# A nanobody on the helical face of a DUF1232 protein

The surface this nanobody covers is mostly helix, with nonpolar patches lying among glutamates and arginines. It belongs to a DUF1232 domain-containing protein from unclassified Deltaproteobacteria. All structures and binding effects described here are computational predictions, and none is a laboratory measurement.

Target sequence: MSESIVPHISPMTRFVFQHHFERGERPRSELLAGLERWRRQLAEVKRTREFFDAQLAERLLRAAGCLLEELGRANLSAHQRDAISAAILYLVDDDDGEPDFESLIGLDDDAEVMQAVARFVGLDEVAGFFD

Starting nanobody: QVQLVESGGGLVQPRGSLRLSCAASGFTSSIRALSWYRQAPGKEREMVSTIFINLEMTNYSDSVKGRFTISRDNAKNTVYLHMNSLKPEDTAVYYCNAIASDGEPWGQGTQVTVSS

The two are predicted to dock like this:
């Protein structure tokens, strides 16, 4: 299933995405809380890292917010809703309890997942953030 | 299609205030997010602030945080940028931008000039 949703990403990235996708759609409050936490962590990273790609991080935040907005609308299939949840969790998941500089520096995989899910749910303008 | 029109720019003294308006028309129910960007002479266009329509989440660039506030008036389909404690470096053309289902429209821009 994830191969049709995120067809052009690395096997490791797909494995992690599939894990989140198989959990199904998480509550909107959980996804929003995760995204807010991620936003606050970005503020700290921007203050402390001189090589941080702040533009890519801002595009990711904007894309994730638009996808989360889309969950509030009536026209998504169950798989599309699960994919949005998985993309947001992929971005914000803190398996080690907190982000580290390497995780936030390595945002290219996050961008690939976000772009693929945006295309899968029909938000081509959002997918375009990452061209 | 969504159309955006900015207004409220002008000349202001340092430490002054302005309120910019972005009026949306057309298929406004499709808007997911509205943003203010600005472009100063010789610089790239940069994000100033974003509001997500149904989320209670806003975002600000570090250069304006604490001084600018983005807000929305649903009854008027209008987003505002409340600009306080203005500095000469805030001088720029300010643009409204939307993410909608059928595009990413931009307004024409409104000039803000903070006297030095």
């Amino acid at each position: 299933m994830s191969e049709s949703i995120v067809p052009h990403i690395s096997p490791m990235t797909r494995f992690v995405f599939q894990h989140h996708f198989e959990r199904g759609e998480r509550p909107r409050s959980e996804l929003l809380a995760g995204l807010e936490r991620w936003r606050r962590q970005l503020a700290e990273v921007k203050r402390t890292r001189e090589f941080f790609d702040a533009q890519l991080a801002e595009r990711l935040l904007r894309a994730a917010g638009c996808l989360l907005e889309e969950l509030g609308r009536a026209n998504l299939s169950a798989h599309q809703r699960d994919a949005i949840s998985a993309a947001i969790l992929y971005l914000v998941d803190d398996d080690d309890g907190e982000p580290d500089f390497e995780s936030l520096i390595g945002l290219d995989d996050d961008a690939e997942v976000m772009q693929a899910v945006a295309r899968f749910v029909g938000l081509d303008e959002v997918a375009g953030f990452f061209d | 299609q969504v159309q955006l029109v900015e207004s409220g720019g002008g000349l202001v003294q340092p430490r002054g205030s302005l309120r910019l308006s972005c009026a949306a028309s057309g298929f406004t129910s499709s808007i997911r997010a509205l943003s203010w960007y600005r472009q100063a002479p010789g610089k790239e266009r940069e994000m100033v602030s974003t509001i997500f329509i149904n989320l209670e989440m806003t975002n600000y660039s570090d250069s304006v945080k604490g001084r600018f506030t983005i807000s929305r008036d649903n009854a008027k389909n209008t987003v505002y940028l409340h600009m306080n404690s203005l500095k000469p470096e805030d001088t720029a053309v300010y643009y409204c931008n939307a993410i909608a289902s059928d595009g990413e429209p931009w307004g024409q821009g409104t000039q803000v000039t903070v006297s030095s």

Residues are numbered sequentially along each chain, without an antibody numbering scheme. Every swap is made in the binder, and each design is built on the running best and compared with it.

## 1. Positions 57 and 104

Swapping Met57 to Phe and Glu104 to Ser produces tighter predicted binding than the starting nanobody. In CDR2, methionine lies against the target's Leu35 and Glu36, while the broader ring also reaches Leu32, Arg39 and Leu61. In CDR3, position 104 trades a salt bridge with target Arg62 for contact with Glu125. The binder's Phe52 also gains target Cys66, and its Thr58 backbone hydrogen-bonds to Arg39.

More nonpolar burial may help, as may removing an acid near Glu125, but neither swap is isolated. Both carry forward as the running best.

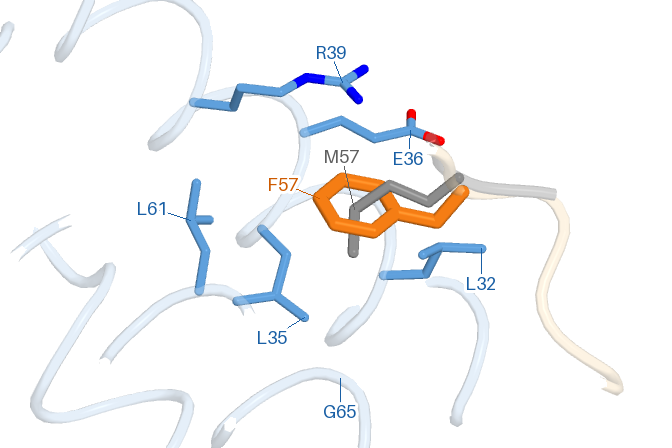
Met57 to Phe, with the old side chain gray, the new one orange, and target residues including Leu32, Leu35 and Leu61 blue. These views use one predicted model apiece and draw its polar contacts as dashes; the description keeps to bonds found in a majority of the models.

## 2. Positions 58 and 102

The design with Thr58 to Ser and Asp102 to Tyr is classed as affinity-neutral in the prediction. Position 58 holds target Arg39 through its backbone, which serine does equally well. Neither residue at 102 makes lasting contact. The swaps are set aside.

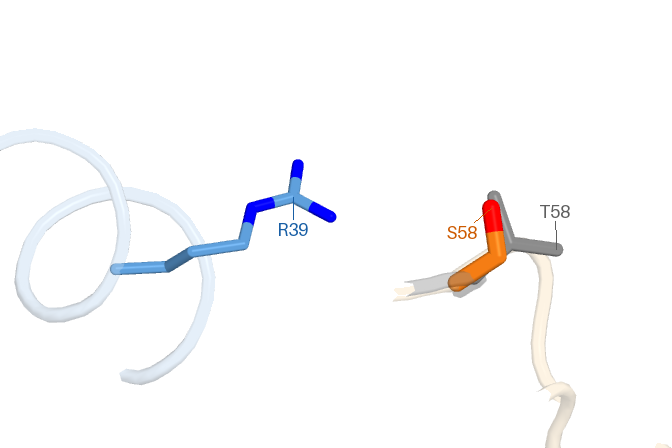
Thr58 to Ser beside target Arg39.

## 3. Positions 99 and 103

With Ile99 to Val and Gly103 to Thr, predicted binding is probably indistinguishable from the running best. Isoleucine rests on the target's Cys66 and Phe129, whereas valine lies against its Arg28, Ser29 and Leu32. Position 103 loses a faint touch on target Glu125, and binder Asn54 stops packing against Glu69. The new contacts may offset the old, and the running best stands.

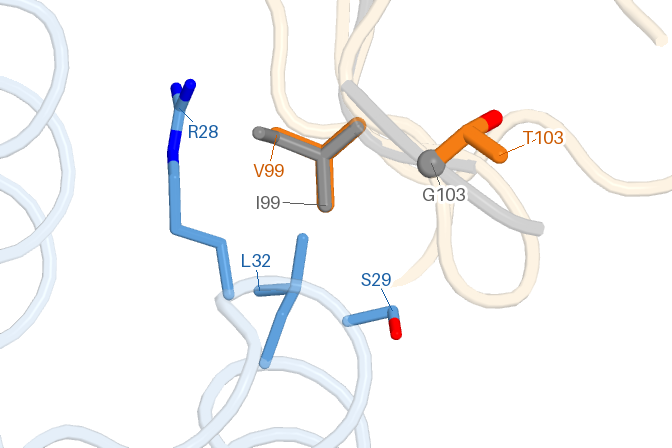
Ile99 to Val and Gly103 to Thr in overlay, with target Arg28, Ser29 and Leu32.

## 4. Position 32

With Arg32 to Lys introduced, predicted affinity falls. In CDR1, arginine forms a salt bridge with the target's Glu70 and lies across Cys66, Glu69 and the like-charged Arg73. Lysine keeps the bridge and Glu69 and gains Leu123, but gives up Cys66 and Arg73. Binder Phe52 loses Cys66 too. Charge alone seems insufficient, and a broad, flat group may fit better here. The swap is dropped.

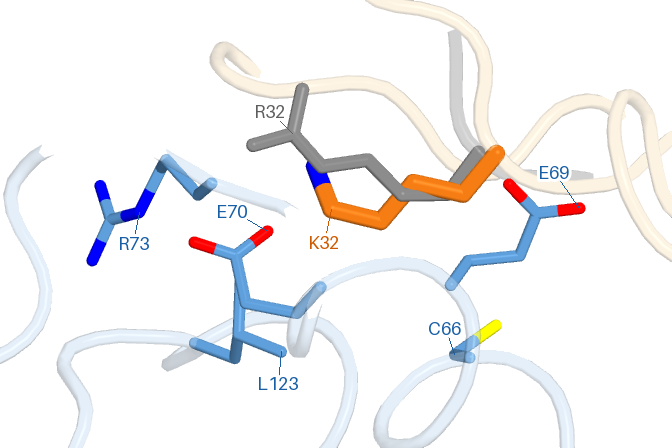
Arg32 to Lys among target Cys66, Glu69, Glu70, Arg73 and Leu123.

## 5. Position 33

The Ala33 to Ile variant is expected to bind more weakly than the running best. Alanine only grazes the target's Cys66, while isoleucine presses against both Cys66 and Arg62. Its neighbors pay for this: binder Ser29 loses its backbone hydrogen bond to target Arg73, Arg32 loses its packing there, and Phe52 leaves Cys66. The extra bulk probably props the loops away, so alanine stays.

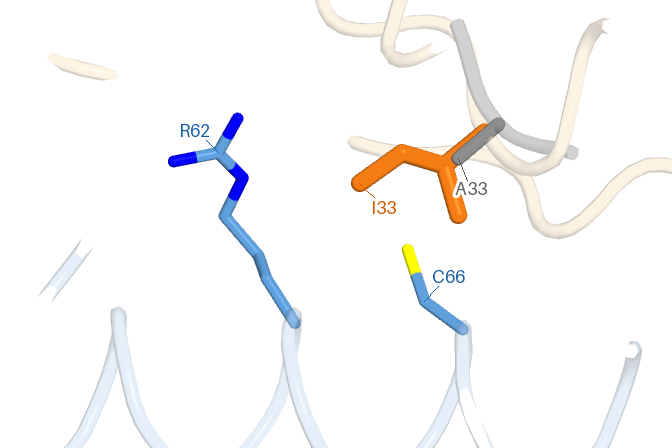
Ala33 to Ile beside target Arg62 and Cys66.

## 6. Position 52

Swapping Phe52 to Glu produces far looser predicted binding than the running best. The CDR2 ring covers the target's Arg62, Gly65 and Cys66, where glycine's lack of a side chain lets a flat group approach the helix. With glutamate, no reliable complex emerges. A carboxylate is presumably costly to bury here, especially near target Glu69. Phenylalanine stays.

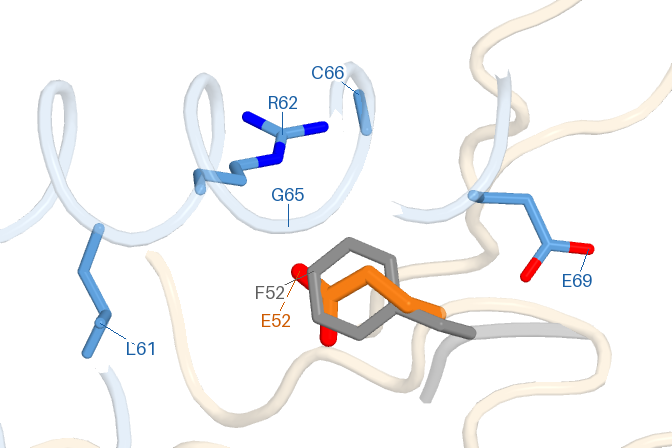
Phe52 to Glu with target Leu61, Arg62, Gly65, Cys66 and Glu69.

## 7. Positions 29, 35, 50 and 55

The design combining Ser29 to Tyr, Ser35 to Asp, Thr50 to Gly and Leu55 to Arg is predicted to be strongly affinity-reducing. Beforehand, binder Ser29 bonds through its backbone to target Arg73, Ser35 and Thr50 adjoin Arg62, and Leu55 covers Gly65 and Leu68. The variant has no dependable binding position. A charge on Leu55's nonpolar patch is one possible cause among several, and nothing is kept.

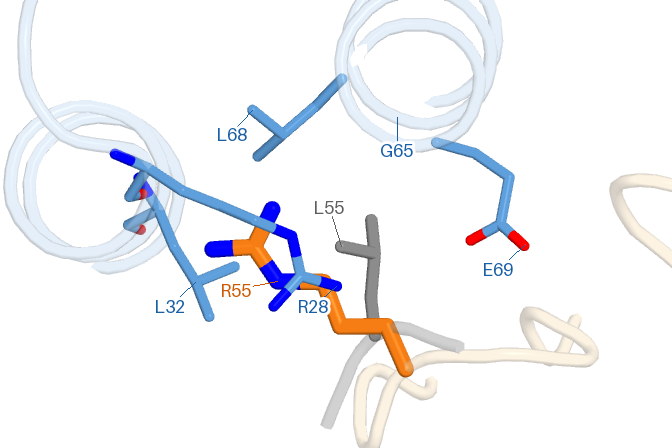
Leu55 to Arg in overlay, with target Arg28, Leu32, Gly65, Leu68 and Glu69.

## 8. Position 57

With Phe57 to Tyr, predicted binding is probably much looser than that of the running best. Tyrosine retains the target's Leu32 and Glu36 but loses Leu35, Arg39 and Leu61, and binder Thr58 loses its backbone bond to Arg39. The added hydroxyl probably finds neither room nor a polar partner among the leucines. The swap is discarded.

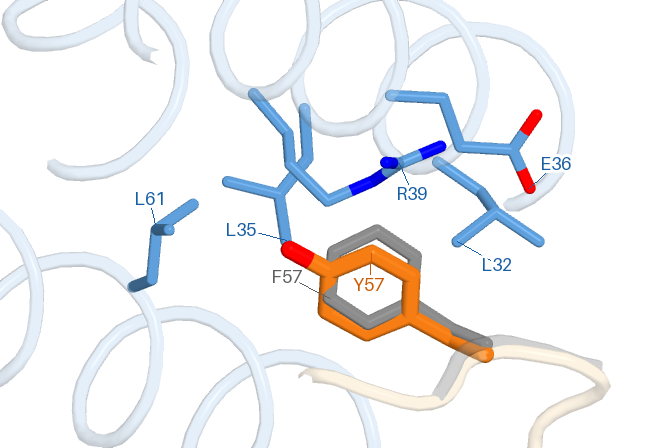
Phe57 to Tyr among target Leu32, Leu35, Glu36, Arg39 and Leu61.

## 9. Positions 52, 53, 54 and 101

With Phe52 to Tyr, Ile53 to Thr, Asn54 to Ala and Ser101 to Asp introduced, computed affinity falls steeply. The binder docks differently, and Tyr52 meets the target's Cys66 and Glu69 but no longer Arg62 or Gly65. Asn54's backbone and side-chain hydrogen bonds to target Glu69 vanish, and alanine lies against Leu32 instead. Thr53 and Asp101 make no lasting contact. Losing the grip on Glu69 may matter, though no swap is isolated. None is kept.

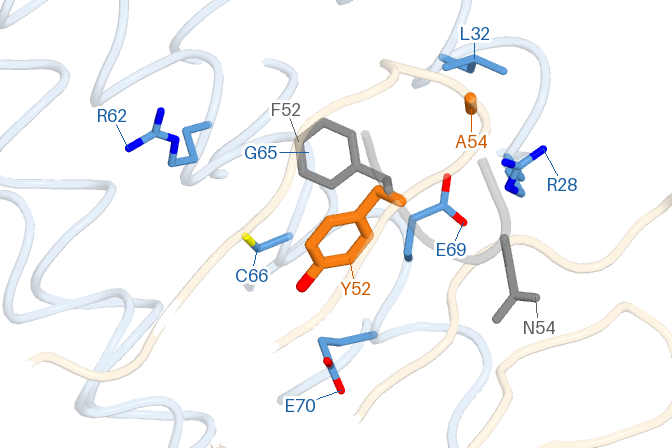
Phe52 to Tyr and Asn54 to Ala, with target Leu32, Arg62, Gly65, Cys66 and Glu69.

## 10. Position 55

The Leu55 to Met variant is expected to bind far more weakly than the running best. Methionine still covers the target's Gly65 and Leu68, and adds packing and a backbone hydrogen bond with Glu69, although binder Phe52 loses Cys66. These contacts do not explain so large a drop. Leucine stays.

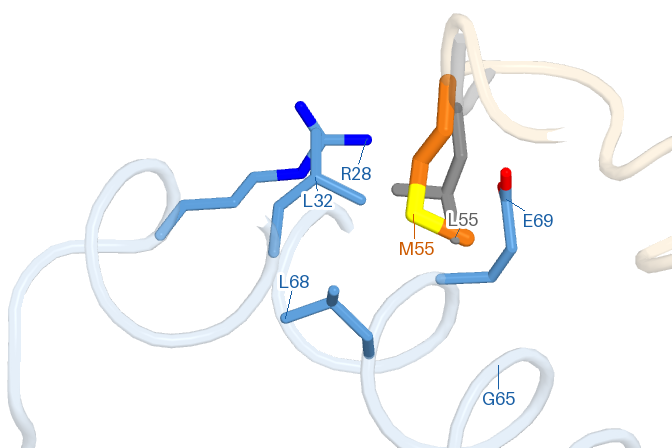
Leu55 to Met near target Gly65, Leu68 and Glu69.

## 11. Position 50

Swapping Thr50 to Lys produces much looser predicted binding than the running best. Threonine sits against the target's Arg62. With lysine the binder docks differently, and the new charge pairs with target Glu70, close to the positive Arg73. A long cation probably cannot stay beside Arg62, and the new salt bridge does not compensate. Threonine stays.

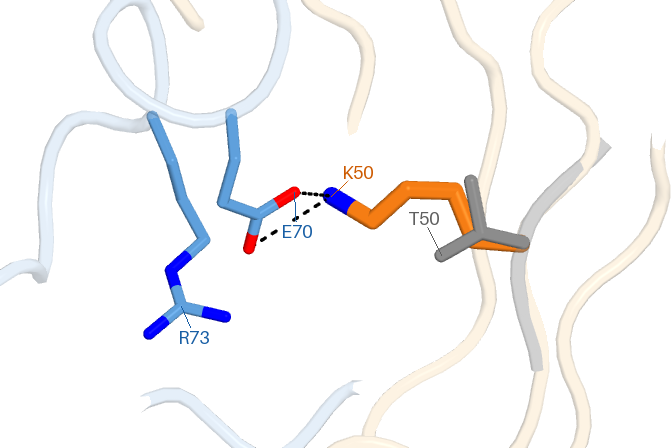
Thr50 to Lys in overlay, with target Glu70 and Arg73.

## 12. Positions 32 and 100

The design pairing Arg32 to Glu with Ala100 to Lys is classed as strongly affinity-reducing in the prediction. No convincing complex forms. Glutamate would replace the salt bridge to target Glu70 with an acid facing Glu69 and Glu70, so repulsion is plausible. Lysine may also contribute, replacing an alanine that only brushes target Glu125. Both are dropped.

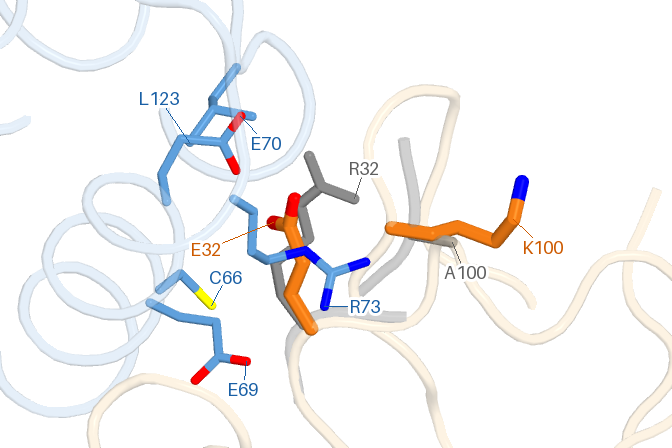
Arg32 to Glu and Ala100 to Lys in overlay, with target Glu69, Glu70 and Arg73.

## 13. Position 52

With Phe52 to Gln, predicted binding is probably looser than that of the running best. The binder shifts, and glutamine only skims the target's Leu32, Leu68 and Glu69, abandoning Arg62, Gly65 and Cys66. Because this neutral residue also falls short, the earlier loss with glutamate probably reflects the missing ring as well as the charge. Phenylalanine remains.

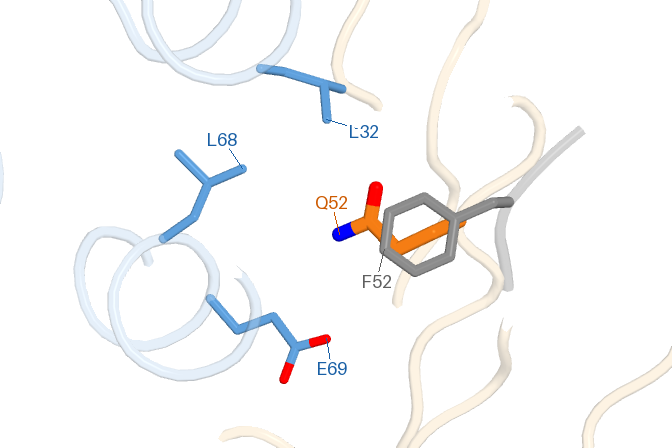
Phe52 to Gln in overlay, with target Leu32, Leu68 and Glu69.

## 14. Positions 52, 53, 57 and 99

With Phe52 to Tyr, Ile53 to Val, Phe57 to Asp and Ile99 to Met introduced, predicted affinity falls sharply. No trustworthy pose remains. Aspartate would put a charge among the target's Leu32, Leu35 and Leu61, near the acidic Glu36. That is a likely liability, but the binder residues covering target Gly65 and Phe129 change too. None of the swaps is kept.

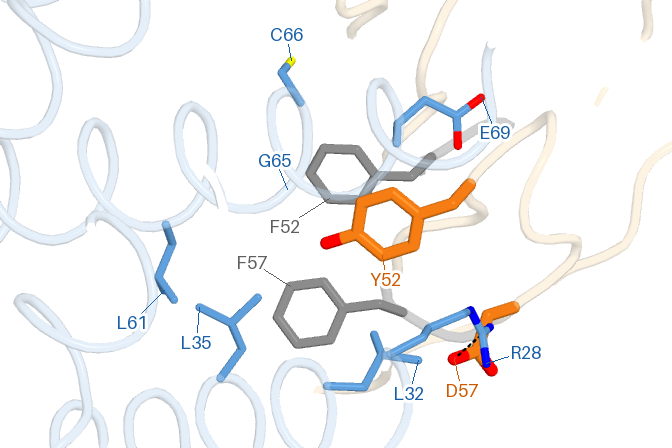
Phe52 to Tyr and Phe57 to Asp, with target Leu32, Leu35, Leu61, Gly65 and Cys66.

## 15. Positions 30, 55, 101 and 103

The variant with Ser30 to Ala, Leu55 to Ser, Ser101 to Asn and Gly103 to Ser is expected to bind more weakly than the running best. Ser55 hydrogen-bonds to the target's Glu69 but leaves Gly65 and Leu68 uncovered. Binder Asn54 loses its packing on Glu69, while Asn59 gains a hydrogen bond to target Glu58. The other swaps affect only faint contacts. Lost nonpolar packing may outweigh the polar gains, and the design is set aside.

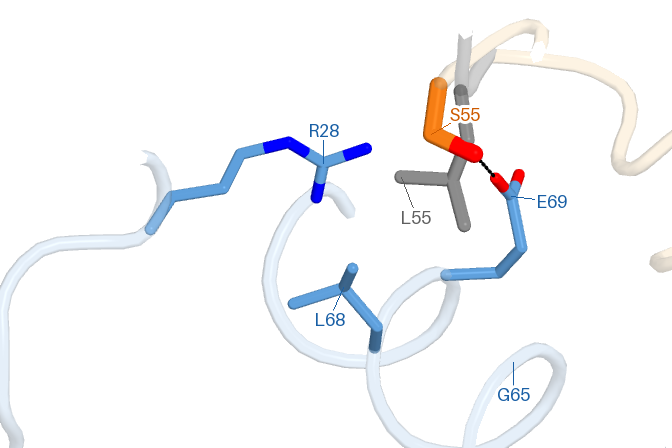
Leu55 to Ser near target Gly65, Leu68 and Glu69.

## 16. Position 101

Swapping Ser101 to Arg produces tighter predicted binding than the running best. Serine makes no lasting contact from CDR3. Arginine reaches the target's Glu70 to form a salt bridge, lies against Leu123, and hydrogen-bonds to the backbone of Val121 and Gly122. Binder Leu55 also picks up target Leu32. Length and positive charge seem to let this residue engage the acid and the nearby backbone together. This design becomes the running best.

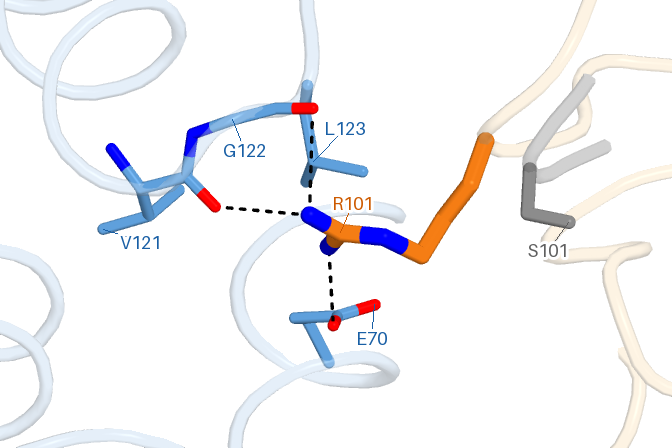
Ser101 to Arg with target Glu70, Val121, Gly122 and Leu123.

## 17. Positions 32, 50, 56 and 57

The design combining Arg32 to Lys, Thr50 to Asn, Glu56 to Tyr and Phe57 to Ile is predicted to be strongly affinity-reducing. It settles into no reliable pose. Lys32 is already unfavorable alone, and branched isoleucine may fit the target's Leu32, Leu35 and Leu61 poorly. The swaps beside target Arg62 and Glu36 could contribute as well. All are discarded.

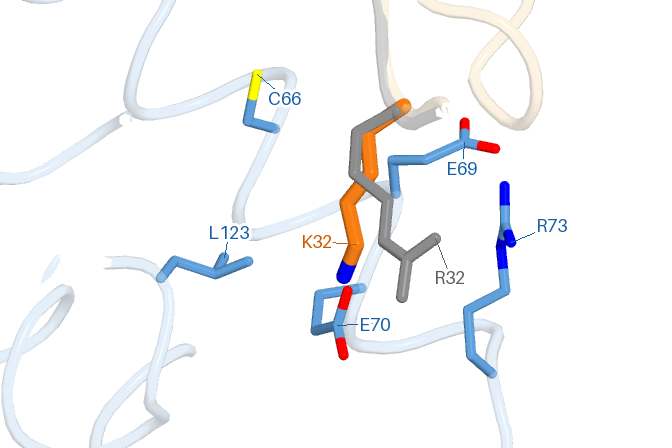
Arg32 to Lys in overlay, with target Cys66, Glu69, Glu70, Arg73 and Leu123.

## 18. Positions 32, 56, 57 and 103

With Arg32 to Tyr, Glu56 to Gly, Phe57 to Met and Gly103 to Ser, predicted binding is probably tighter than that of the running best. Tyrosine keeps the target's Cys66, Glu69 and Arg73, adds Leu123, and hydrogen-bonds to Glu70 in place of the salt bridge. It thus offers a flat surface without setting a positive charge beside Arg73. Gly56 removes an acid that brushed target Glu36, and Ser103 still only grazes Glu125.

Met57 covers the target's Leu32, Leu35, Glu36 and Leu61, while binder Asn59 takes up Arg39 and Leu61 and Ser104 hydrogen-bonds to Glu125. Against this, binder Thr50 loses target Arg62, Phe52 loses Cys66, and Arg101 loses its bond to Gly122. No single swap can claim the gain, and all carry forward.

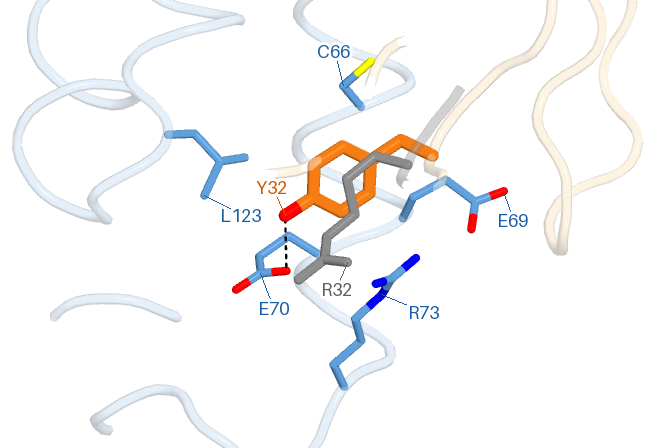
Arg32 to Tyr among target Cys66, Glu69, Glu70, Arg73 and Leu123.

## The resulting binder

Design 18 is the best overall, with a confidently modelled interface and predicted binding far stronger than at the start. It carries Tyr32, Gly56, Arg101, Ser103 and Ser104, with position 57 back at methionine.

Final nanobody: QVQLVESGGGLVQPRGSLRLSCAASGFTSSIYALSWYRQAPGKEREMVSTIFINLGMTNYSDSVKGRFTISRDNAKNTVYLHMNSLKPEDTAVYYCNAIARDSSPWGQGTQVTVSS

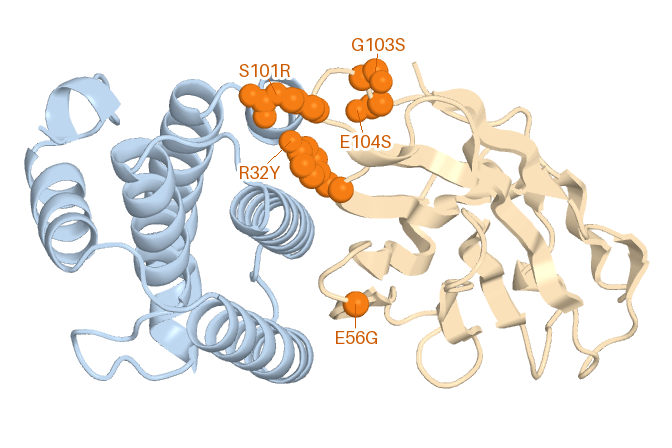
The whole final complex, with the target pale blue, the binder pale orange, and side chains that differ from the start as orange spheres.

## What this target asks of a binder

The predictions favor a closely fitted, nonpolar CDR2: phenylalanine at 52 over the target's Arg62 and Gly65, leucine at 55 against Leu68, and methionine or phenylalanine at 57 among Leu32, Leu35 and Leu61. Binder residues 53 to 55 hydrogen-bond to target Glu69, with Asn54 contributing its side chain.

Around the target's Glu70, they favor a broad tyrosine or arginine at binder position 32 and a long, positive arginine at 101, the only gain traced to a single swap. The CDR1 backbone holds target Arg73, while binder Ile99 covers Cys66 and Phe129 and Ser104 bonds to Glu125.

They disfavor polar replacements at binder position 52, tyrosine at 57, methionine at 55, bulk at 33, and lysine at 32 or 50. Even a conservative swap, or one that adds contacts, can lower predicted affinity, so each is best judged together with what its neighbors lose.